# Side-chain chemistry at the interface of a minibinder and a YCII-related domain

A surface that mixes greasy and charged groups poses a double problem: a binder must cover the hydrocarbon without burying a charge or hydroxyl that lacks a partner. The site studied here, on a YCII-related domain-containing protein from Candidatus Glassbacteria, is such a surface, with isoleucines and valine among threonines, arginines and acidic residues. All structures and outcomes are computed predictions, and none has been measured in a laboratory.

Target sequence: MEKIEYAVILKPARENFIRTITTEESRAVEGHFEYFKMLFEKGALKYAGRCEDGYLGLAILECENEPEARALMAEDPAIASGVFEHTIKAWRTALVVERWS

Starting binder, 76 residues: NREAERLLEEFREAMRTLEEELRRGEEDPLDLMIRAFGYSRDLVERIAEIDPELGAEVAEEFERRRDEIVDRTFNN

Backbone model:
């Protein structure tokens, strides 16, 4: 069966996040970075990036179905703790280059 | 007292290192700020547990430097 791509939109759950970040929130975000790195190394995470001003992050997952995509994101420390809000949508890649900058 | 002084040295080193890393421009500035601000806040809280008056002074220093760094980074 062909694997499906899922777009994950990530945003901080509150305004003025960087100026008001707590130690707990910082640890959750650090855990999120390590978790995404692990998913990338395993091939489940195909892309991850963010707006320069931190407005949102975008990730593309590859997995078998939506329940799996939701389960993968539930393990993200920043999502699990509520530091990041997230939205997951089935994704169709139309164009991609071999090299991104 | 000795511990509070060591934590203060760590705090100032962390903030100085953040400013240097941001100036170099080689790493993601949001990643750098998130790590340094979380780490620094923990140090300030630990100082305040030992010496509340010093902790309050260091907290004010942290807040001023944090805001300056954010403003400089994002032109806010």
């Amino acid at each position: 069966m062909e694997k499906i791509e899922y777009a994950v939109i990530l945003k901080p759950a509150r305004e003025n996040f960087i100026r008001t970040i707590t130690t707990e929130e910082s640890r959750a975000v650090e855990g999120h970075f390590e978790y995404f790195k692990m998913l990338f190394e395993k091939g489940a995470l195909k892309y991850a990036g963010r707006c320069e001003d931190g407005y949102l992050g975008l990730a593309i997952l590859e997995c078998e179905n939506e329940p799996e995509a939701r389960a993968l994101m539930a393990e993200d420390p920043a999502i699990a703790s509520g530091v990041f809000e997230h939205t997951i949508k089935a994704w169709r890649t139309a164009l991609v280059v071999e090299r991104w900058s | 007292n000795r511990e509070a002084e060591r934590l203060l040295e760590e705090f100032r080193e962390a903030m100085r290192t953040l400013e240097e890393e941001l100036r170099r421009g080689e790493e993601d500035p949001l990643d750098l700020m998130i790590r340094a601000f979380g780490y620094s806040r923990d140090l300030v809280e630990r100082i305040a547990e030992i010496d509340p008056e010093l902790g309050a002074e260091v907290a004010e220093e942290f807040e001023r430097r944090r805001d300056e760094i954010v403003d400089r980074t994002f032109n806010n």

The starting binder lays helix 2 along the target's I18, I21, T23, S26 and V29, while helix 3 meets the target's R19. Mutations always refer to the binder. Each design is built on, and compared with, the baseline, meaning the best design so far.

## 1. Design with F37L

F37L ranks worse than the starting binder. The phenylalanine in helix 2 rests against the target's I18, whereas leucine only grazes target I18 and I21. Although binder F74 now reaches that isoleucine at 18, the smaller side chain probably leaves the hydrophobic patch underfilled.

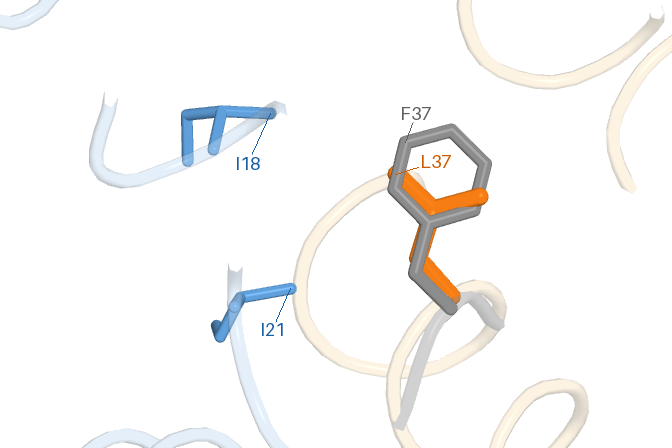
F37L beside target I18 and I21, with the old side chain in gray, the new one in orange and target residues in blue. Here and below, any dashes link polar atoms that lie close in one sampled model; the text counts only contacts that most of the models share.

## 2. Design with R35K

With R35K, computed binding is essentially unchanged, and the baseline stays. Lysine keeps arginine's positive charge and lies against the target's E30 in the same way. Binder M33 loses contact with target I18 at no evident cost.

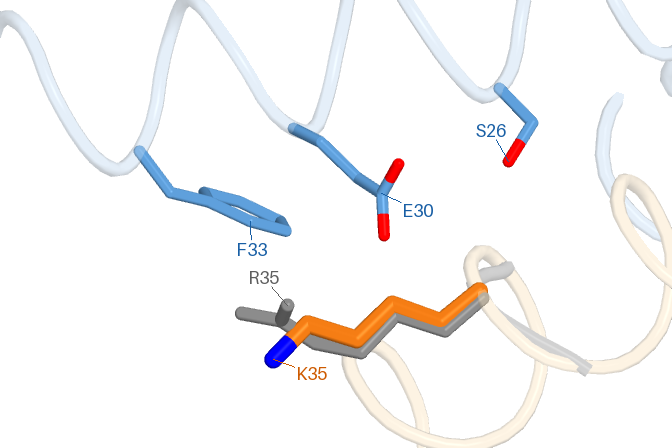
R35K with target S26, E30 and F33.

## 3. Design with L30I/R41H

L30I/R41H is predicted to bind better and becomes the baseline. In helix 2, residue 30 keeps its contact with target R50 but gives up I18. Histidine at 41 stays against target T22 and trades arginine's hydrogen bond to the I21 backbone for one to T23. A compact polar ring may suit these threonines, though this design alone cannot separate the two mutations.

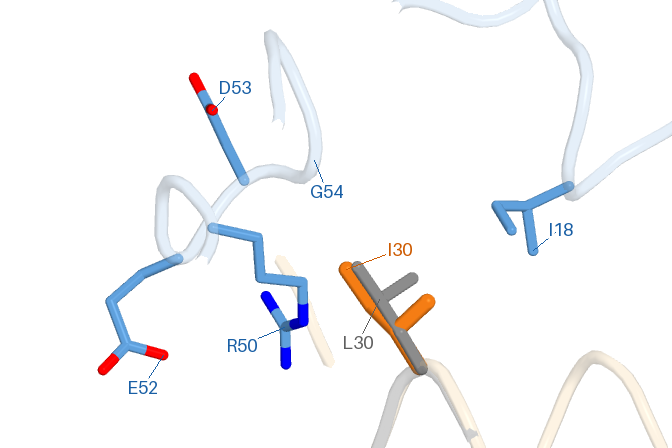
L30I with target I18, R50, E52, D53 and G54.

## 4. Design with E49A

E49A makes no appreciable difference to the ranking and is not kept. Neither side chain at this helix 2 position has a lasting contact with the target.

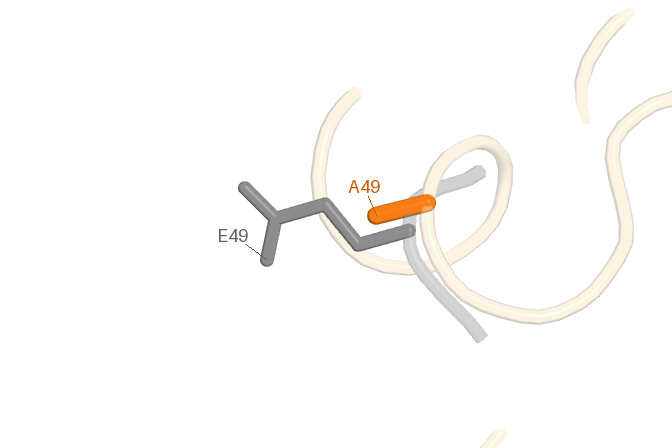
E49A, with no target residue near enough to be drawn.

## 5. Design with R35K/D42N/R66M/D71N

The calculation strongly disfavors R35K/D42N/R66M/D71N and yields no reliable arrangement of the complex. In the baseline, binder D42 hydrogen-bonds to the backbone of target T23, R66 to that of target R19, and D71 forms a salt bridge with R19. Since R35K is neutral alone, removing the other charges is the likelier cause.

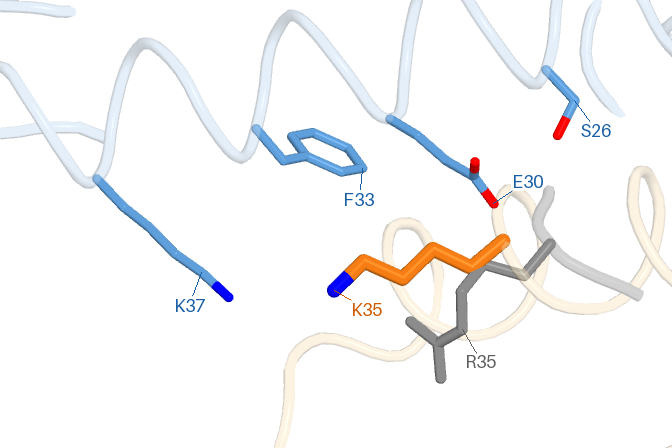
R35K with target S26, E30, F33 and K37.

## 6. Design with F74R

Computed binding goes down with F74R. The helix 3 phenylalanine lies against the target's D53, but arginine ends up near the target's R19, where like charges would repel. Packing between binder F37 and target I21, and between binder D67 and target R19, also disappears.

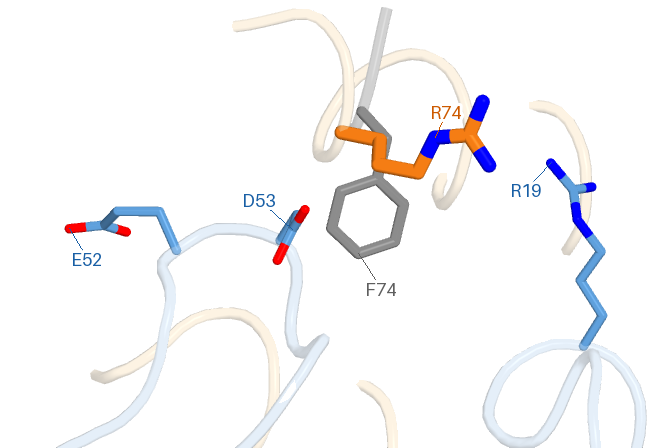
F74R with target R19, E52 and D53.

## 7. Design with D31N/I34L/F37V/H41F

D31N/I34L/F37V/H41F ranks far worse, and the binder cannot be placed with confidence. These mutations reshape the residues covering target I18, I21, S26 and V29 and remove the histidine's hydrogen bond to target T23. Their separate costs are unknown.

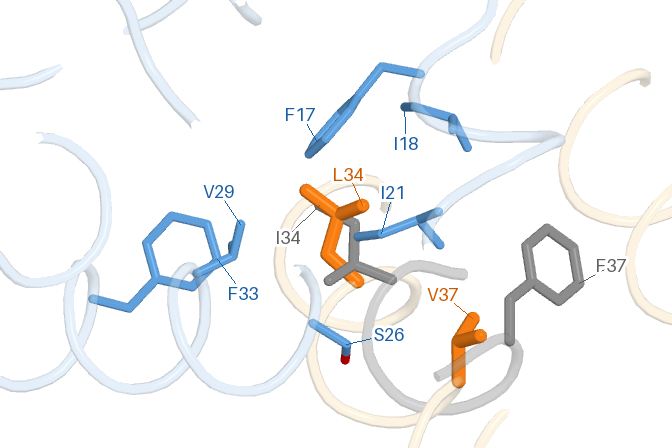
I34L and F37V with target F17, I18, I21, S26, V29 and F33.

## 8. Design with I30L/R35K

I30L/R35K ranks level with the baseline and is not adopted. The restored leucine regains target I18 alongside R50, and lysine stays against target E30. Leucine and isoleucine thus seem interchangeable at 30, which points to R41H as the source of the gain in design 3.

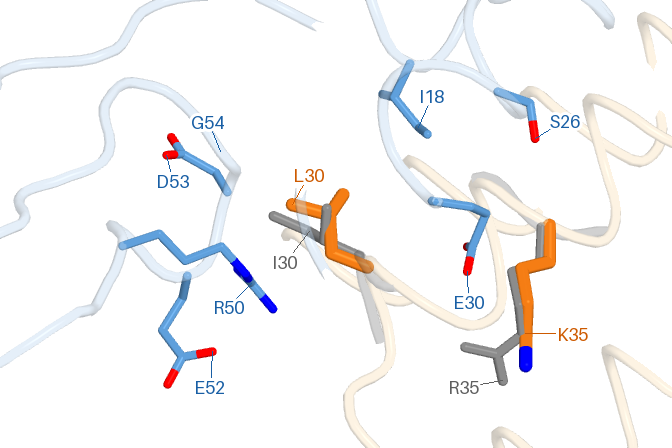
I30L and R35K with target I18, S26, E30, R50 and E52 to G54.

## 9. Design with D28W/M33L/H41Q/D71Y

The modelled interaction gets weaker with D28W/M33L/H41Q/D71Y. Tryptophan replaces the binder loop's salt bridge to target R50 with packing, and tyrosine at 71 loses the bridge to target R19. Glutamine only brushes target I21 and T23, while leucine at 33 still meets target I18. The lost polar pairings plausibly outweigh the new contacts, which include a bridge from binder D31 to target R50.

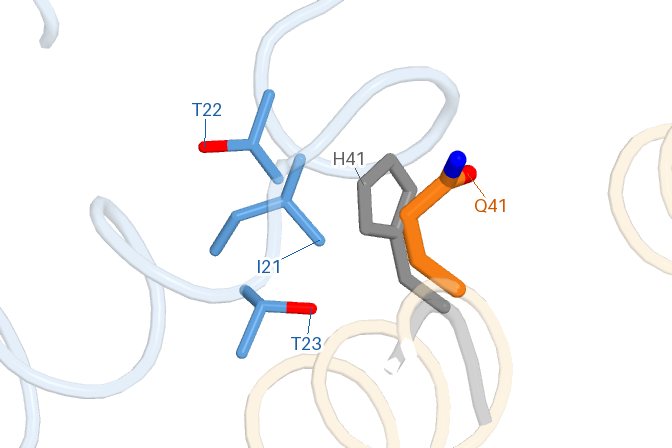
H41Q with target I21, T22 and T23.

## 10. Design with E27K/I30L/R35K/N75Y

E27K/I30L/R35K/N75Y is favored by the calculation, and all four mutations enter the baseline. Leucine at 30 touches target I18, R50 and D53, and lysine at 35 keeps target E30. In the binder's loops, K27 has no stable partner, while Y75 lightly touches target R19 and D53, unlike the asparagine before it.

Because I30L/R35K is neutral in design 8, E27K, N75Y or the combination probably accounts for the gain. Tyrosine may extend the interface, and the charge reversal may suit the target's acidic E52 and D53 from a distance.

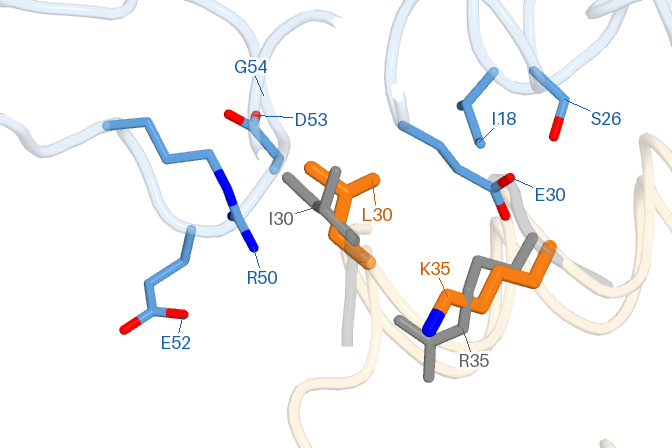
I30L and R35K with target I18, S26, E30, R50 and E52 to G54.

## 11. Design with M33A/I34H/K35Q/D67E

M33A/I34H/K35Q/D67E is predicted to bind worse. Alanine scarcely reaches target I18, and glutamine scarcely reaches target E30. Histidine at 34 meets target F17 and I21 but no longer nestles against S26 and V29. In helix 3, glutamate fails to keep aspartate's salt bridge with target R19. Any of these losses could contribute.

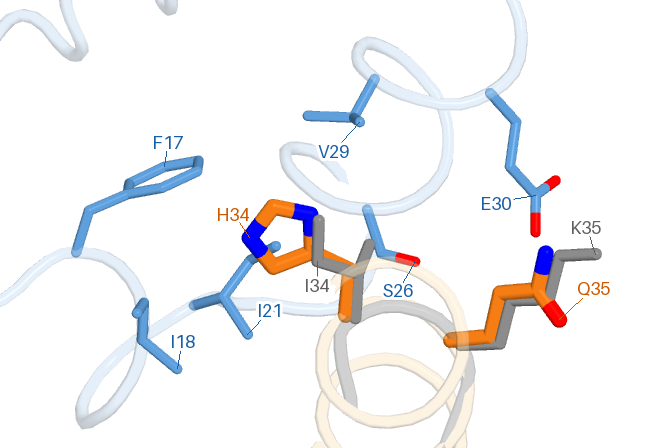
I34H and K35Q with target F17, I18, I21, S26, V29 and E30.

## 12. Design with L30N/M33Y/K35H/G38V

Computed binding falls sharply with L30N/M33Y/K35H/G38V, leaving no trustworthy model of the complex. Asparagine puts a polar group where leucine covers target I18. Binder G38 sits close enough to target T23 for a backbone hydrogen bond, so valine may not fit there. Neither explanation is isolated.

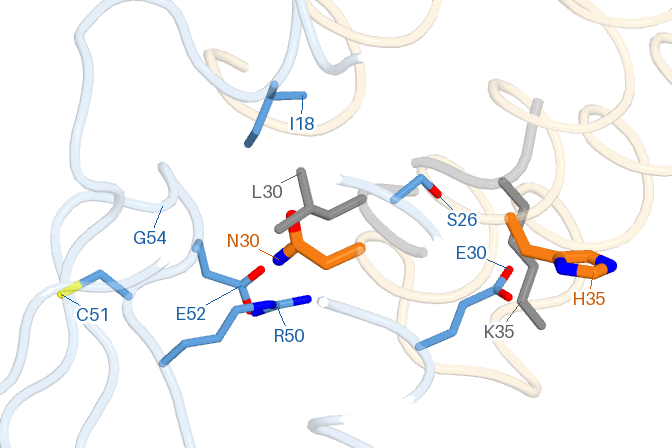
L30N and K35H with target I18, S26, E30, R50, C51, E52 and G54.

## 13. Design with F62L

F62L ranks better and is carried forward. Neither residue at this helix 3 position makes steady contact with the target, so the effect appears indirect. Binder I34 regains target I18, H41 adds a hydrogen bond to the target's T23 backbone, and R66 reaches target T20, although V70 leaves target I18. The smaller side chain may let the helices settle differently.

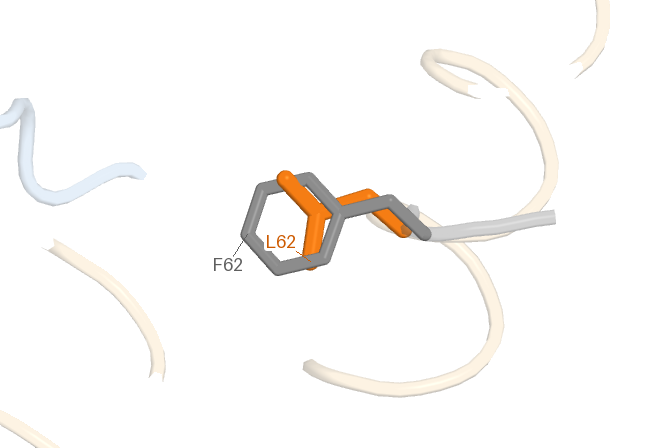
F62L, with no target residue near enough to be drawn.

## 14. Design with L30V/F37L/V70I/F74L

L30V/F37L/V70I/F74L is heavily disfavored, with no dependable placement of the binder. All four side chains stay hydrophobic, but those that cover target I18, I21 and the E52–D53 loop shrink, while the one beside target R19 grows. F37L is already unfavorable alone, and the result suggests that shape matters as well as hydrophobicity.

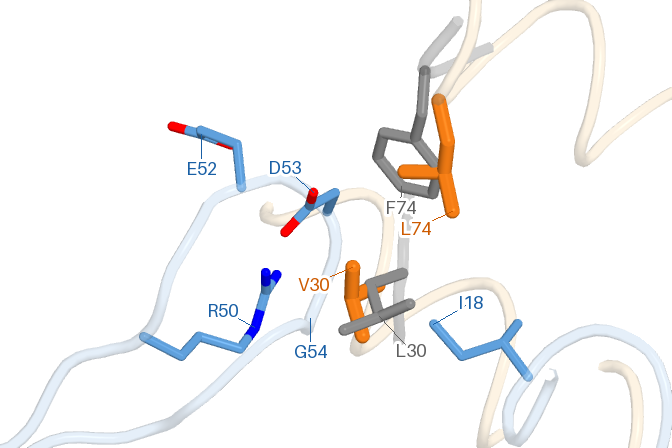
L30V and F74L with target I18, R50, E52, D53 and G54.

## 15. Design with D31S/K35R/F37L/H41R

D31S/K35R/F37L/H41R ranks much worse, and the prediction settles on no clear binding geometry. Binder D31 only skims target R50 in the baseline, and position 35 has accepted arginine before. The likelier causes are the loss of the ring over target I18 and I21 and of the histidine bonded to target T23.

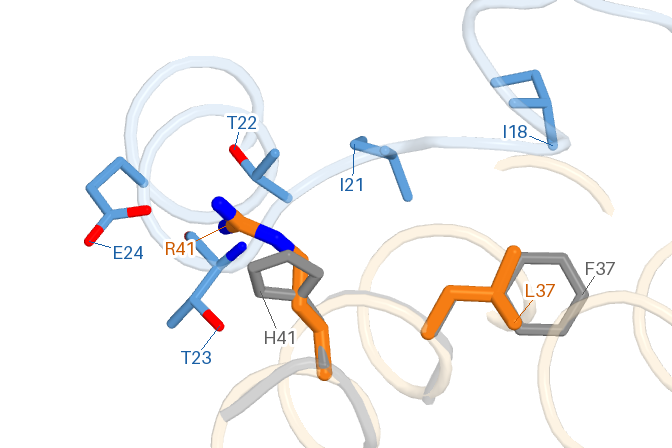
H41R and F37L, laid onto the earlier design's pose, with target I18 and I21 to E24.

## 16. Design with V70L

V70L makes the modelled interaction much weaker. Valine in helix 3 rests against target R19, and leucine reaches both R19 and I18. Meanwhile binder M33 loses target I18, and Y75 no longer lies against target D53. The extra bulk may displace its neighbors, but the contacts do not explain so large a drop.

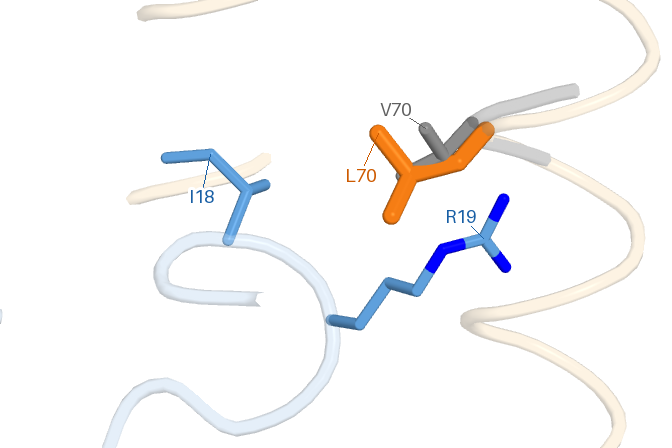
V70L with target I18 and R19.

## 17. Design with D31Y/I34V/K35L/H41R

With D31Y/I34V/K35L/H41R, predicted binding is far worse. Tyrosine finds target F33, and leucine lies against target E30 without a complementary charge. Valine keeps target I21, S26 and V29 but falls short of I18. Arginine hydrogen-bonds to the backbone of target T20 and I21 instead of to T23. The penalty cannot be assigned to one mutation.

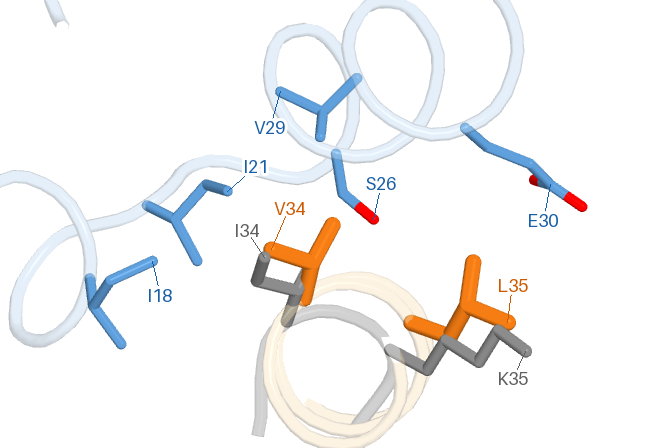
I34V and K35L with target I18, I21, S26, V29 and E30.

## 18. Design with I34L

I34L alone ranks far worse. Leucine keeps target I18 and I21 and the backbone hydrogen bond to S26, but loses the packing against S26 and V29. The two side chains are isomers, so the cost probably lies in shape: isoleucine branches next to the backbone and seems to fill this hollow better.

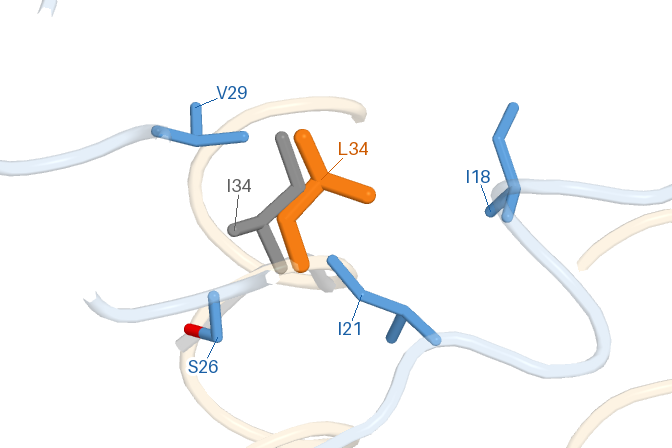
I34L with target I18, I21, S26 and V29.

## 19. Design with K35R/F74M

The calculation disfavors K35R/F74M. Arginine adds a salt bridge to target E30, but methionine touches only target D53, where phenylalanine also covers E52. Binder L30 and Y75 both lose target D53. As arginine and lysine rank alike earlier, the missing ring is the more probable cause.

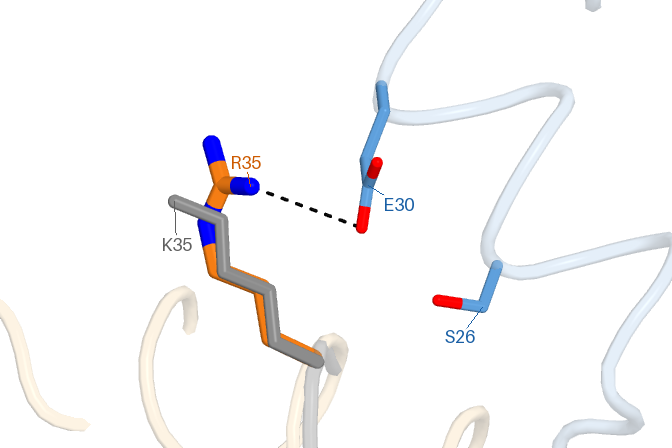
K35R with target S26 and E30.

## The best design and the target's preferences

Design 13 is the best overall. It carries E27K/R35K/R41H/F62L/N75Y, ranks far better than the start and has a confidently predicted interface.

Final sequence: NREAERLLEEFREAMRTLEEELRRGEKDPLDLMIKAFGYSHDLVERIAEIDPELGAEVAEELERRRDEIVDRTFYN

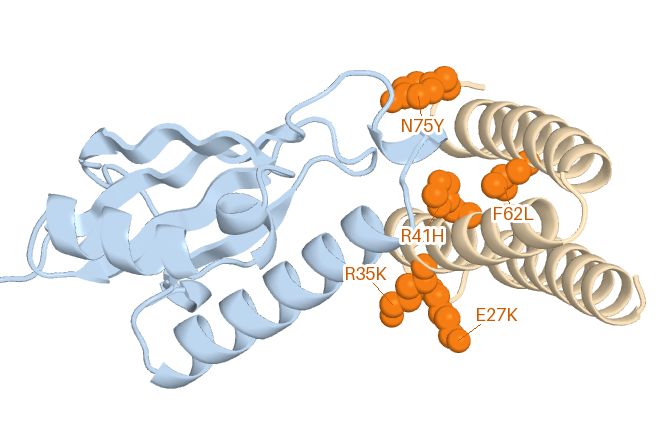
The final complex, with the target in pale blue, the binder in pale orange and side chains that differ from the start as orange spheres.

The predictions favor a closely fitted hydrophobic center on helix 2: isoleucine at 34 against target I18, I21, S26 and V29, and phenylalanine at 37 over target I18 and I21. Beside them, position 30 takes leucine or isoleucine, M33 covers target I18, and position 35 takes lysine or arginine near target E30. The target's T22 and T23 appear best served by histidine at 41, supported by binder G38 and D42.

On helix 3, the favored design surrounds target R19 with binder R66, a small V70 and the acidic D67 and D71. Binder D28 pairs with target R50, while the rings of F74 and Y75 lie against the target's E52–D53 loop. Away from the interface, leucine is preferred to phenylalanine at 62, and K27 is kept without separate evidence of benefit.

The calculations argue most directly against leucine at 34, 37 or 70 and against arginine at 74, near the target's R19. Designs that remove several polar pairings together also rank worse. On this surface, even a chemically conservative mutation can carry a large predicted cost.